Client: My target is an S24 family peptidase from Streptococcus salivarius, possibly just one domain: MPVHDIAFKVVGDSLEPSFFDDEVMFVMKDSVLRTGDICIVRLKCQYHVMKVSQNKDNGDILLNSLNSSKVPNTLSEKDDFTIFGKVVFM

My starting design is a nanobody: EVQLQASGGGFVQPGGSLRLSCAASGYTLSDSVVGWFRQAPGKEREFVSAIGGGGSGRTYYADSVKGRFTISRDNSKNTVYLQMNSLRAEDTATYYCAPGGEDASGAVLLVADYWGQGTQVTVSS

How does it sit?

Consultant: Mainly through CDR3. Numbering sequentially along each chain, binder Val108, Leu110 and Ala112 pair backbones with target strand residues Val11, Lys9 and Ala7. Between them, binder Leu109 and Val111 meet target Phe8, while framework residues cover target Lys9 and Val11. All structures and binding effects here are computed and would need experimental confirmation.

Client: Is binding lost with D113V?

Consultant: Yes, predicted binding declines. Binder Asp113 hydrogen-bonds to target His4 and the backbone of target Ala7. Valine's side chain can do neither, a likely cause, though the variant cannot be placed reliably.

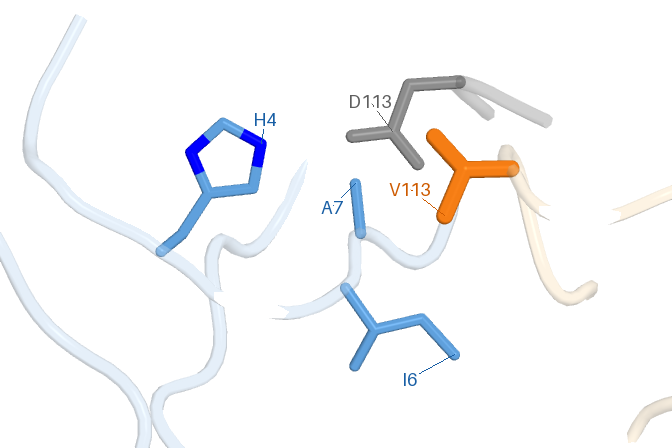
D113V beside target His4, Ile6 and Ala7, with the old side chain gray, the new orange and target residues blue. Each close-up shows one of several predicted models, with close polar atoms joined by dashes; the discussion ignores those that don't recur across predictions.

Client: Does the V108L variant lose affinity for the target?

Consultant: No, it gains predicted affinity and becomes the parent sequence. Binder Leu108 keeps the backbone bond to target Val11 but loses valine's packing there, while framework Tyr60 gains contact with target Gly12. These shifts don't clearly explain the gain.

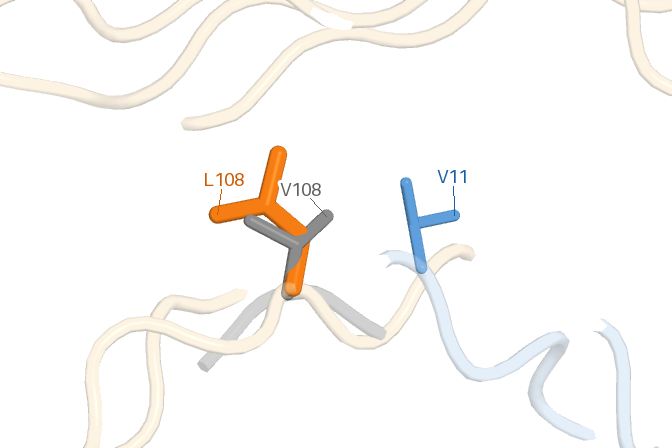
V108L beside target Val11.

Client: Would swapping the parent sequence for the L108P variant improve our hit?

Consultant: No, it's a large predicted setback, with no dependable pose. Proline lacks an amide hydrogen and restricts the backbone, so it probably disrupts the pairing with target Val11 that both valine and leucine allow.

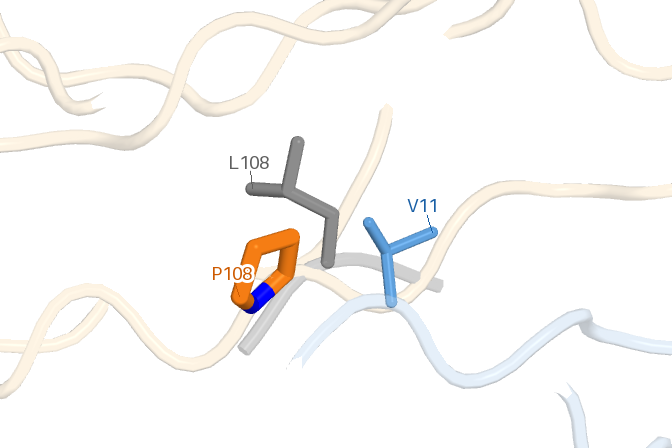
L108P beside target Val11.

Client: I'd welcome your opinion on whether D31Y pushes affinity up or down.

Consultant: Neither direction, the predictions suggest, so the parent sequence stays. Neither residue at this CDR1 position touches the target consistently. A backbone bond appears between binder Glu102 and target Tyr47, without evident benefit.

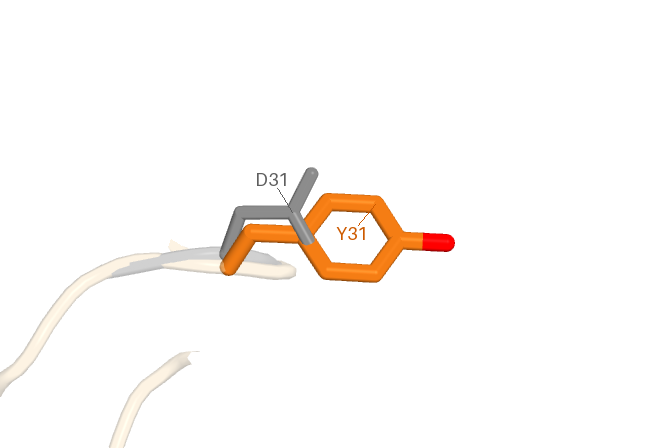
D31Y, with the old binder overlaid on the new pose and no target residue close enough to draw.

Client: Is the L110A variant predicted to be the better binder here?

Consultant: No, predicted worse. Alanine keeps the backbone bond to target Lys9 but no longer reaches target Val11, suggesting that leucine's hydrophobic contact matters. Elsewhere, binder Leu109 gains contact with target Met25, and binder Ser105 stops resting against target Ser14.

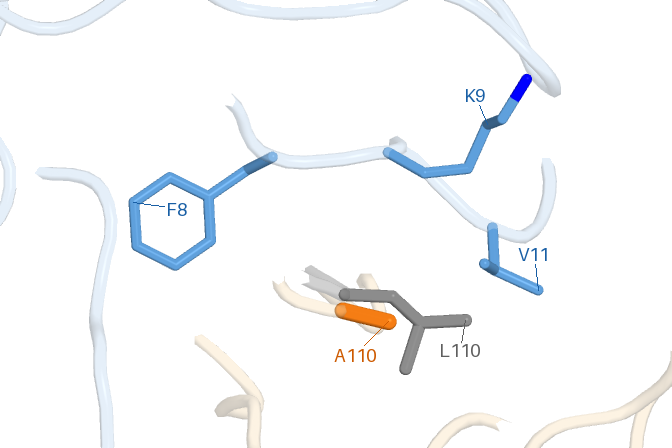
L110A beside target Phe8, Lys9 and Val11.

Client: Does L110W reduce binding to the target?

Consultant: Yes, it sharply reduces predicted binding, and no convincing complex emerges. Tryptophan may be too bulky to lie against target Val11 as leucine does while keeping the backbone paired with target Lys9.

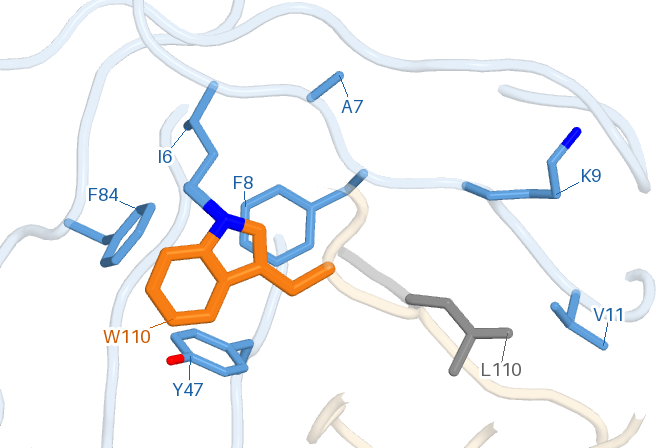
L110W with target residues including Phe8, Lys9 and Val11.

Client: Is binding lost with S32Y and G101I together?

Consultant: No, predicted binding improves, and both edits enter the parent sequence. Binder Gly101 only grazes target Tyr47, whereas isoleucine lies against both that ring and target Phe8, a natural hydrophobic match. Binder Ala104 gains a backbone bond to target Tyr47 and contact with target His48. Binder Leu108 now meets target Val11, while framework Tyr60 leaves target Val11 and Gly12. Binder position 32 makes no lasting contact either way, but this variant cannot apportion the credit.

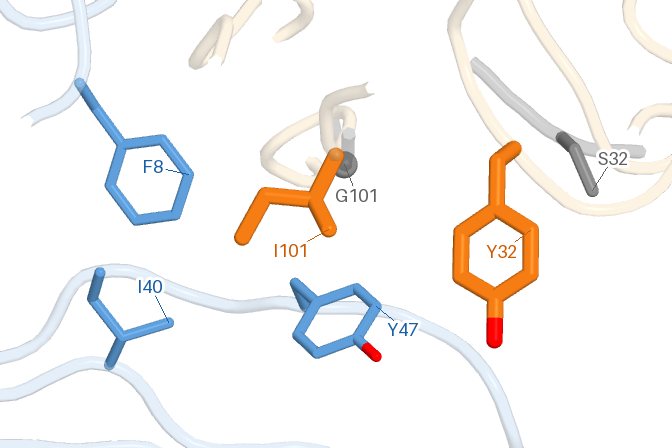
G101I and S32Y, with target Phe8, Ile40 and Tyr47.

Client: Does the I101S variant lose affinity?

Consultant: Yes, computed affinity falls. Small, polar serine still touches target Tyr47 but misses target Phe8, and binder Leu109 loses target Val10. With binder Tyr32 unchanged, this supports a contribution from isoleucine itself, probably through bridging the aromatic rings.

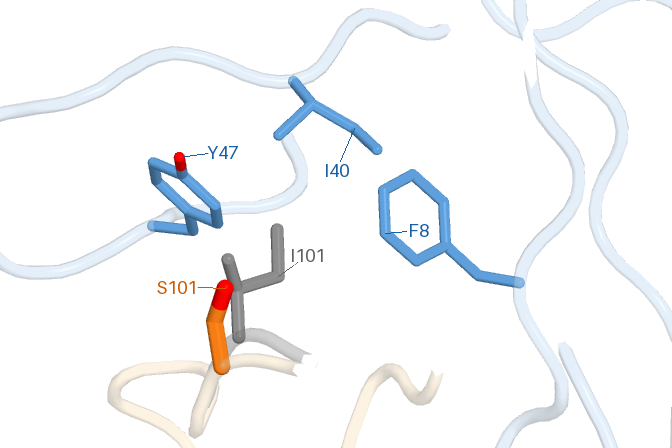
I101S beside target Phe8, Ile40 and Tyr47.

Client: Would moving to the variant with A104T and L110R improve our hit?

Consultant: No, a major setback is predicted, and its placement is uncertain. Threonine adds branching where binder Ala104 meets target Tyr47 and His48. Arginine replaces the leucine against target Val11 and brings positive charge near target Lys9. Either edit, or both, could be responsible.

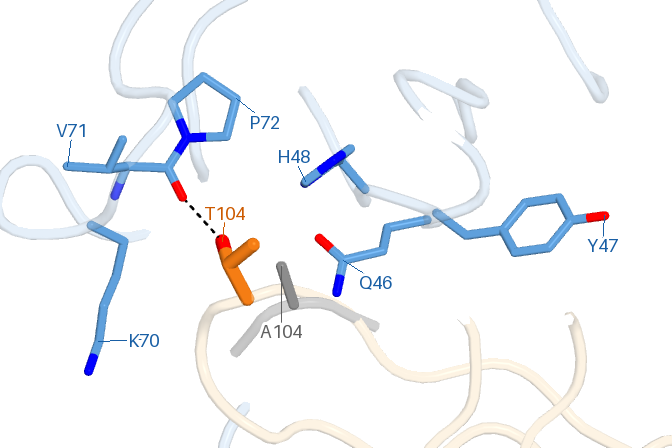
A104T with target residues including Tyr47, His48 and Lys70.

Client: In your opinion, does A112V push affinity up or down?

Consultant: Up, by prediction, so it joins the parent sequence. The backbone bond to target Ala7 persists, and packing shifts to that residue from target Phe8 and Lys9. Framework Tyr60 regains target Val11 and Gly12, while binder Leu108 stops leaning on target Val11. Valine's preference for strands may steady the pairing.

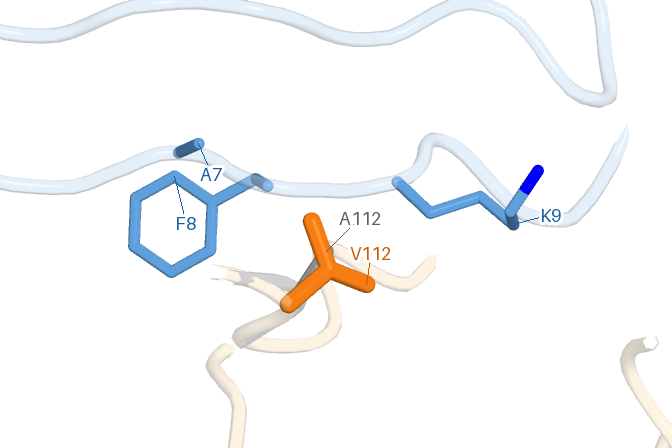
A112V beside target Ala7, Phe8 and Lys9.

Client: Is the variant with D103P and S105R predicted to be the better binder?

Consultant: No, predicted worse. Proline touches target His48 and Val49 but loses aspartate's hydrogen bond to the latter's backbone. Arginine keeps the backbone bond to target Ser14 but loses serine's additional bond there and its contact with target Lys70. Binder Ile101 also leaves target Phe8. These losses may outweigh the new contacts, though the edits' effects cannot be separated.

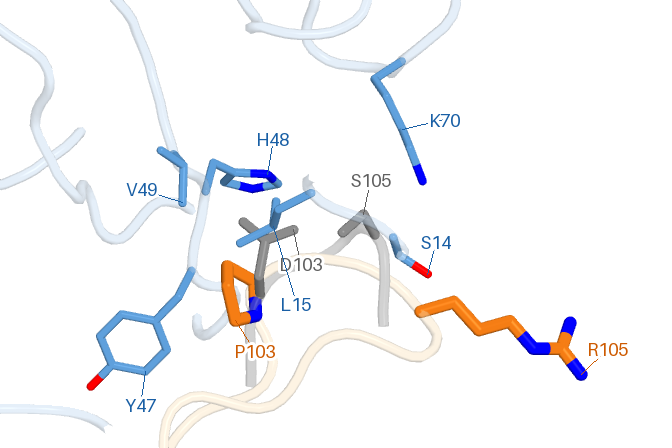
D103P and S105R with target residues including Ser14, His48, Val49 and Lys70.

Client: Does V33A reduce binding?

Consultant: No, modelled binding holds, and the parent sequence is unchanged. This CDR1 position has no persistent target contact with either side chain. Binder Val112 picks up target Lys9, to little apparent effect.

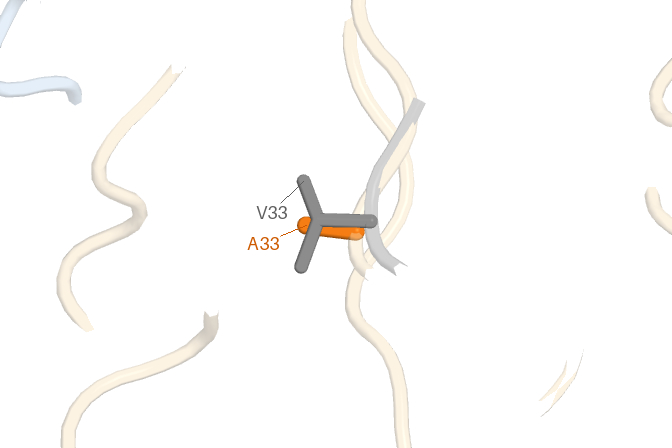
V33A, with no target residue close enough to draw.

Client: Is binding lost with D113V in the present parent sequence?

Consultant: Yes, predicted binding declines steeply. Aspartate's hydrogen bonds to target His4 and Ala7 vanish, as does its contact with target Ile6, and valine finds no stable partner. Among other shifts, framework Tyr60 leaves the target. The edit fares poorly in both backgrounds, suggesting that those polar bonds anchor this end of CDR3.

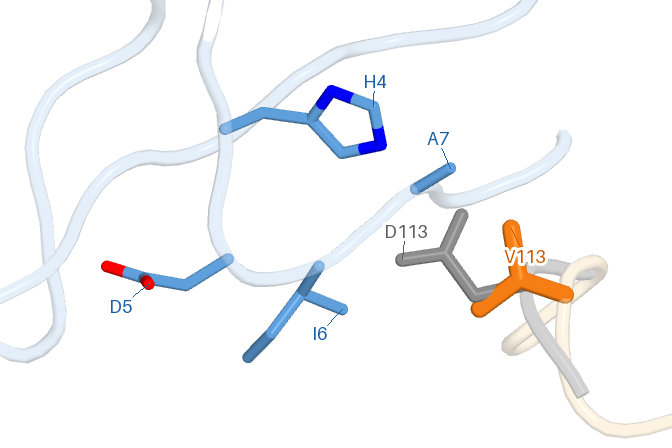
D113V beside target His4, Asp5, Ile6 and Ala7.

Client: Does the S105T variant lose affinity?

Consultant: No, predicted affinity is preserved, though the edit isn't carried forward. Threonine also has a hydroxyl and keeps serine's hydrogen bonding to target Ser14. Contact with target Lys70 disappears, so it seems dispensable.

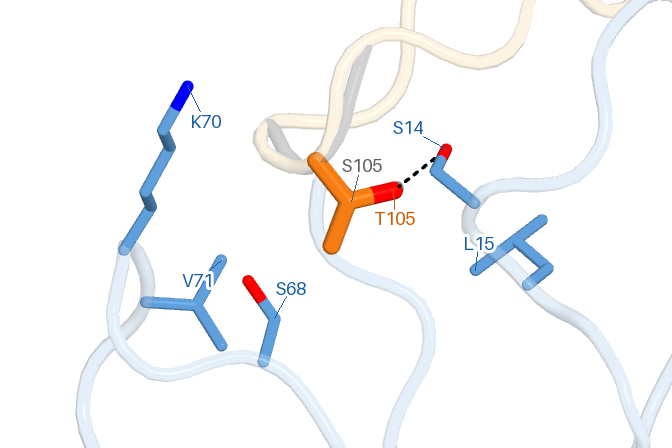
S105T with target residues including Ser14, Leu15 and Lys70.

Client: Would swapping the parent sequence for the L110E variant improve our hit?

Consultant: No, it's a severe predicted setback. The backbone bond to target Lys9 survives, but contact with target Val11 goes, and no salt bridge to the lysine appears. Framework Tyr60 disengages, and binder Ser105 loses a hydrogen bond to target Ser14. A charged group seems poorly suited to this hydrophobic spot.

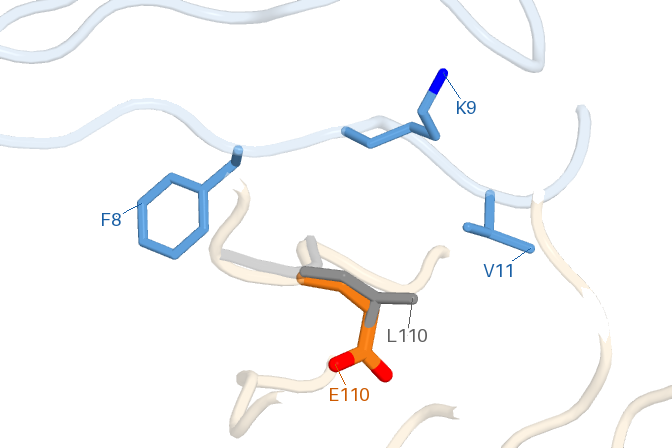
L110E beside target Phe8, Lys9 and Val11.

Client: I'd welcome your view on whether D103Y moves affinity up or down.

Consultant: Down, and far down in the predictions. Tyrosine keeps contact with target Leu15 and spreads over target Tyr47, His48 and Val49, but forfeits aspartate's hydrogen bond to the Val49 backbone. Binder Ile101 loses target Phe8, and framework Tyr60 loses its contacts. Proline here also lacks that bond, so it may matter more than added surface.

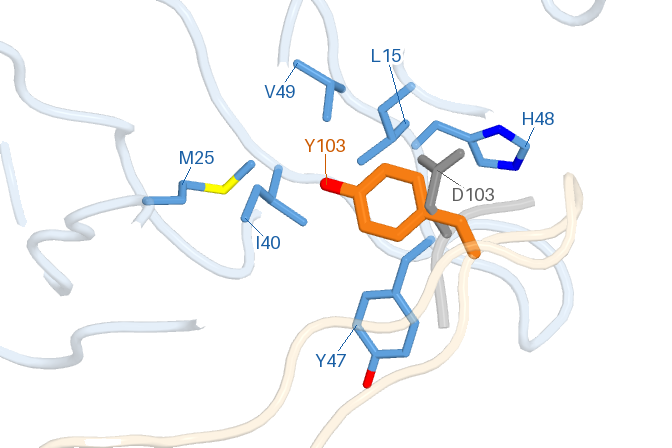
D103Y with target residues including Leu15, Tyr47, His48 and Val49.

Client: Which design comes out best overall?

Consultant: The one carrying S32Y, G101I, V108L and A112V, with a confidently modelled interface and far better predicted binding than the start: EVQLQASGGGFVQPGGSLRLSCAASGYTLSDYVVGWFRQAPGKEREFVSAIGGGGSGRTYYADSVKGRFTISRDNSKNTVYLQMNSLRAEDTATYYCAPGIEDASGALLLVVDYWGQGTQVTVSS

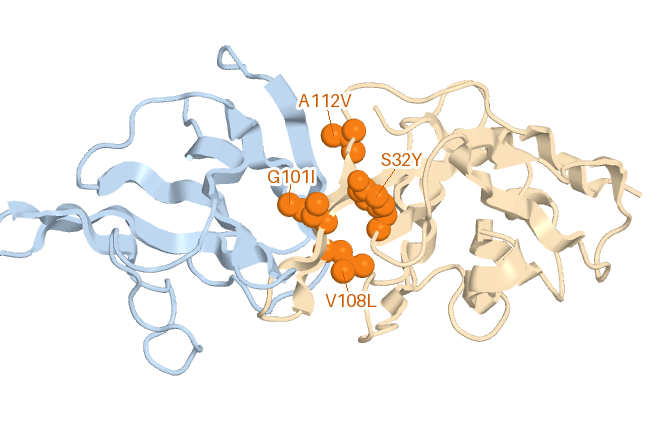
The final complex, with the target pale blue, the binder pale orange and side chains that differ from the start as orange spheres.

Client: What does this target want from a binder?

Consultant: The predictions favor a CDR3 that pairs with the target strand through binder positions 108, 110 and 112, with leucine, leucine and valine the best of those tried. They also favor hydrophobic cover for the target's aromatic patch: binder Ile101 reaches target Phe8, Tyr47 and Phe84, with binder Leu109 and Val111 also meeting target Phe8.

Around that core, they favor small polar anchors: binder Asp103 for the target Val49 backbone, binder Asp113 for target His4 and Ala7, and serine or threonine at binder position 105 for target Ser14. The CDR1 edits tried alone make little difference. For predicted affinity, avoid proline at binder position 108, serine at 101, a tiny, bulky or charged residue at 110, and trading either aspartate's hydrogen bonds for hydrophobic bulk.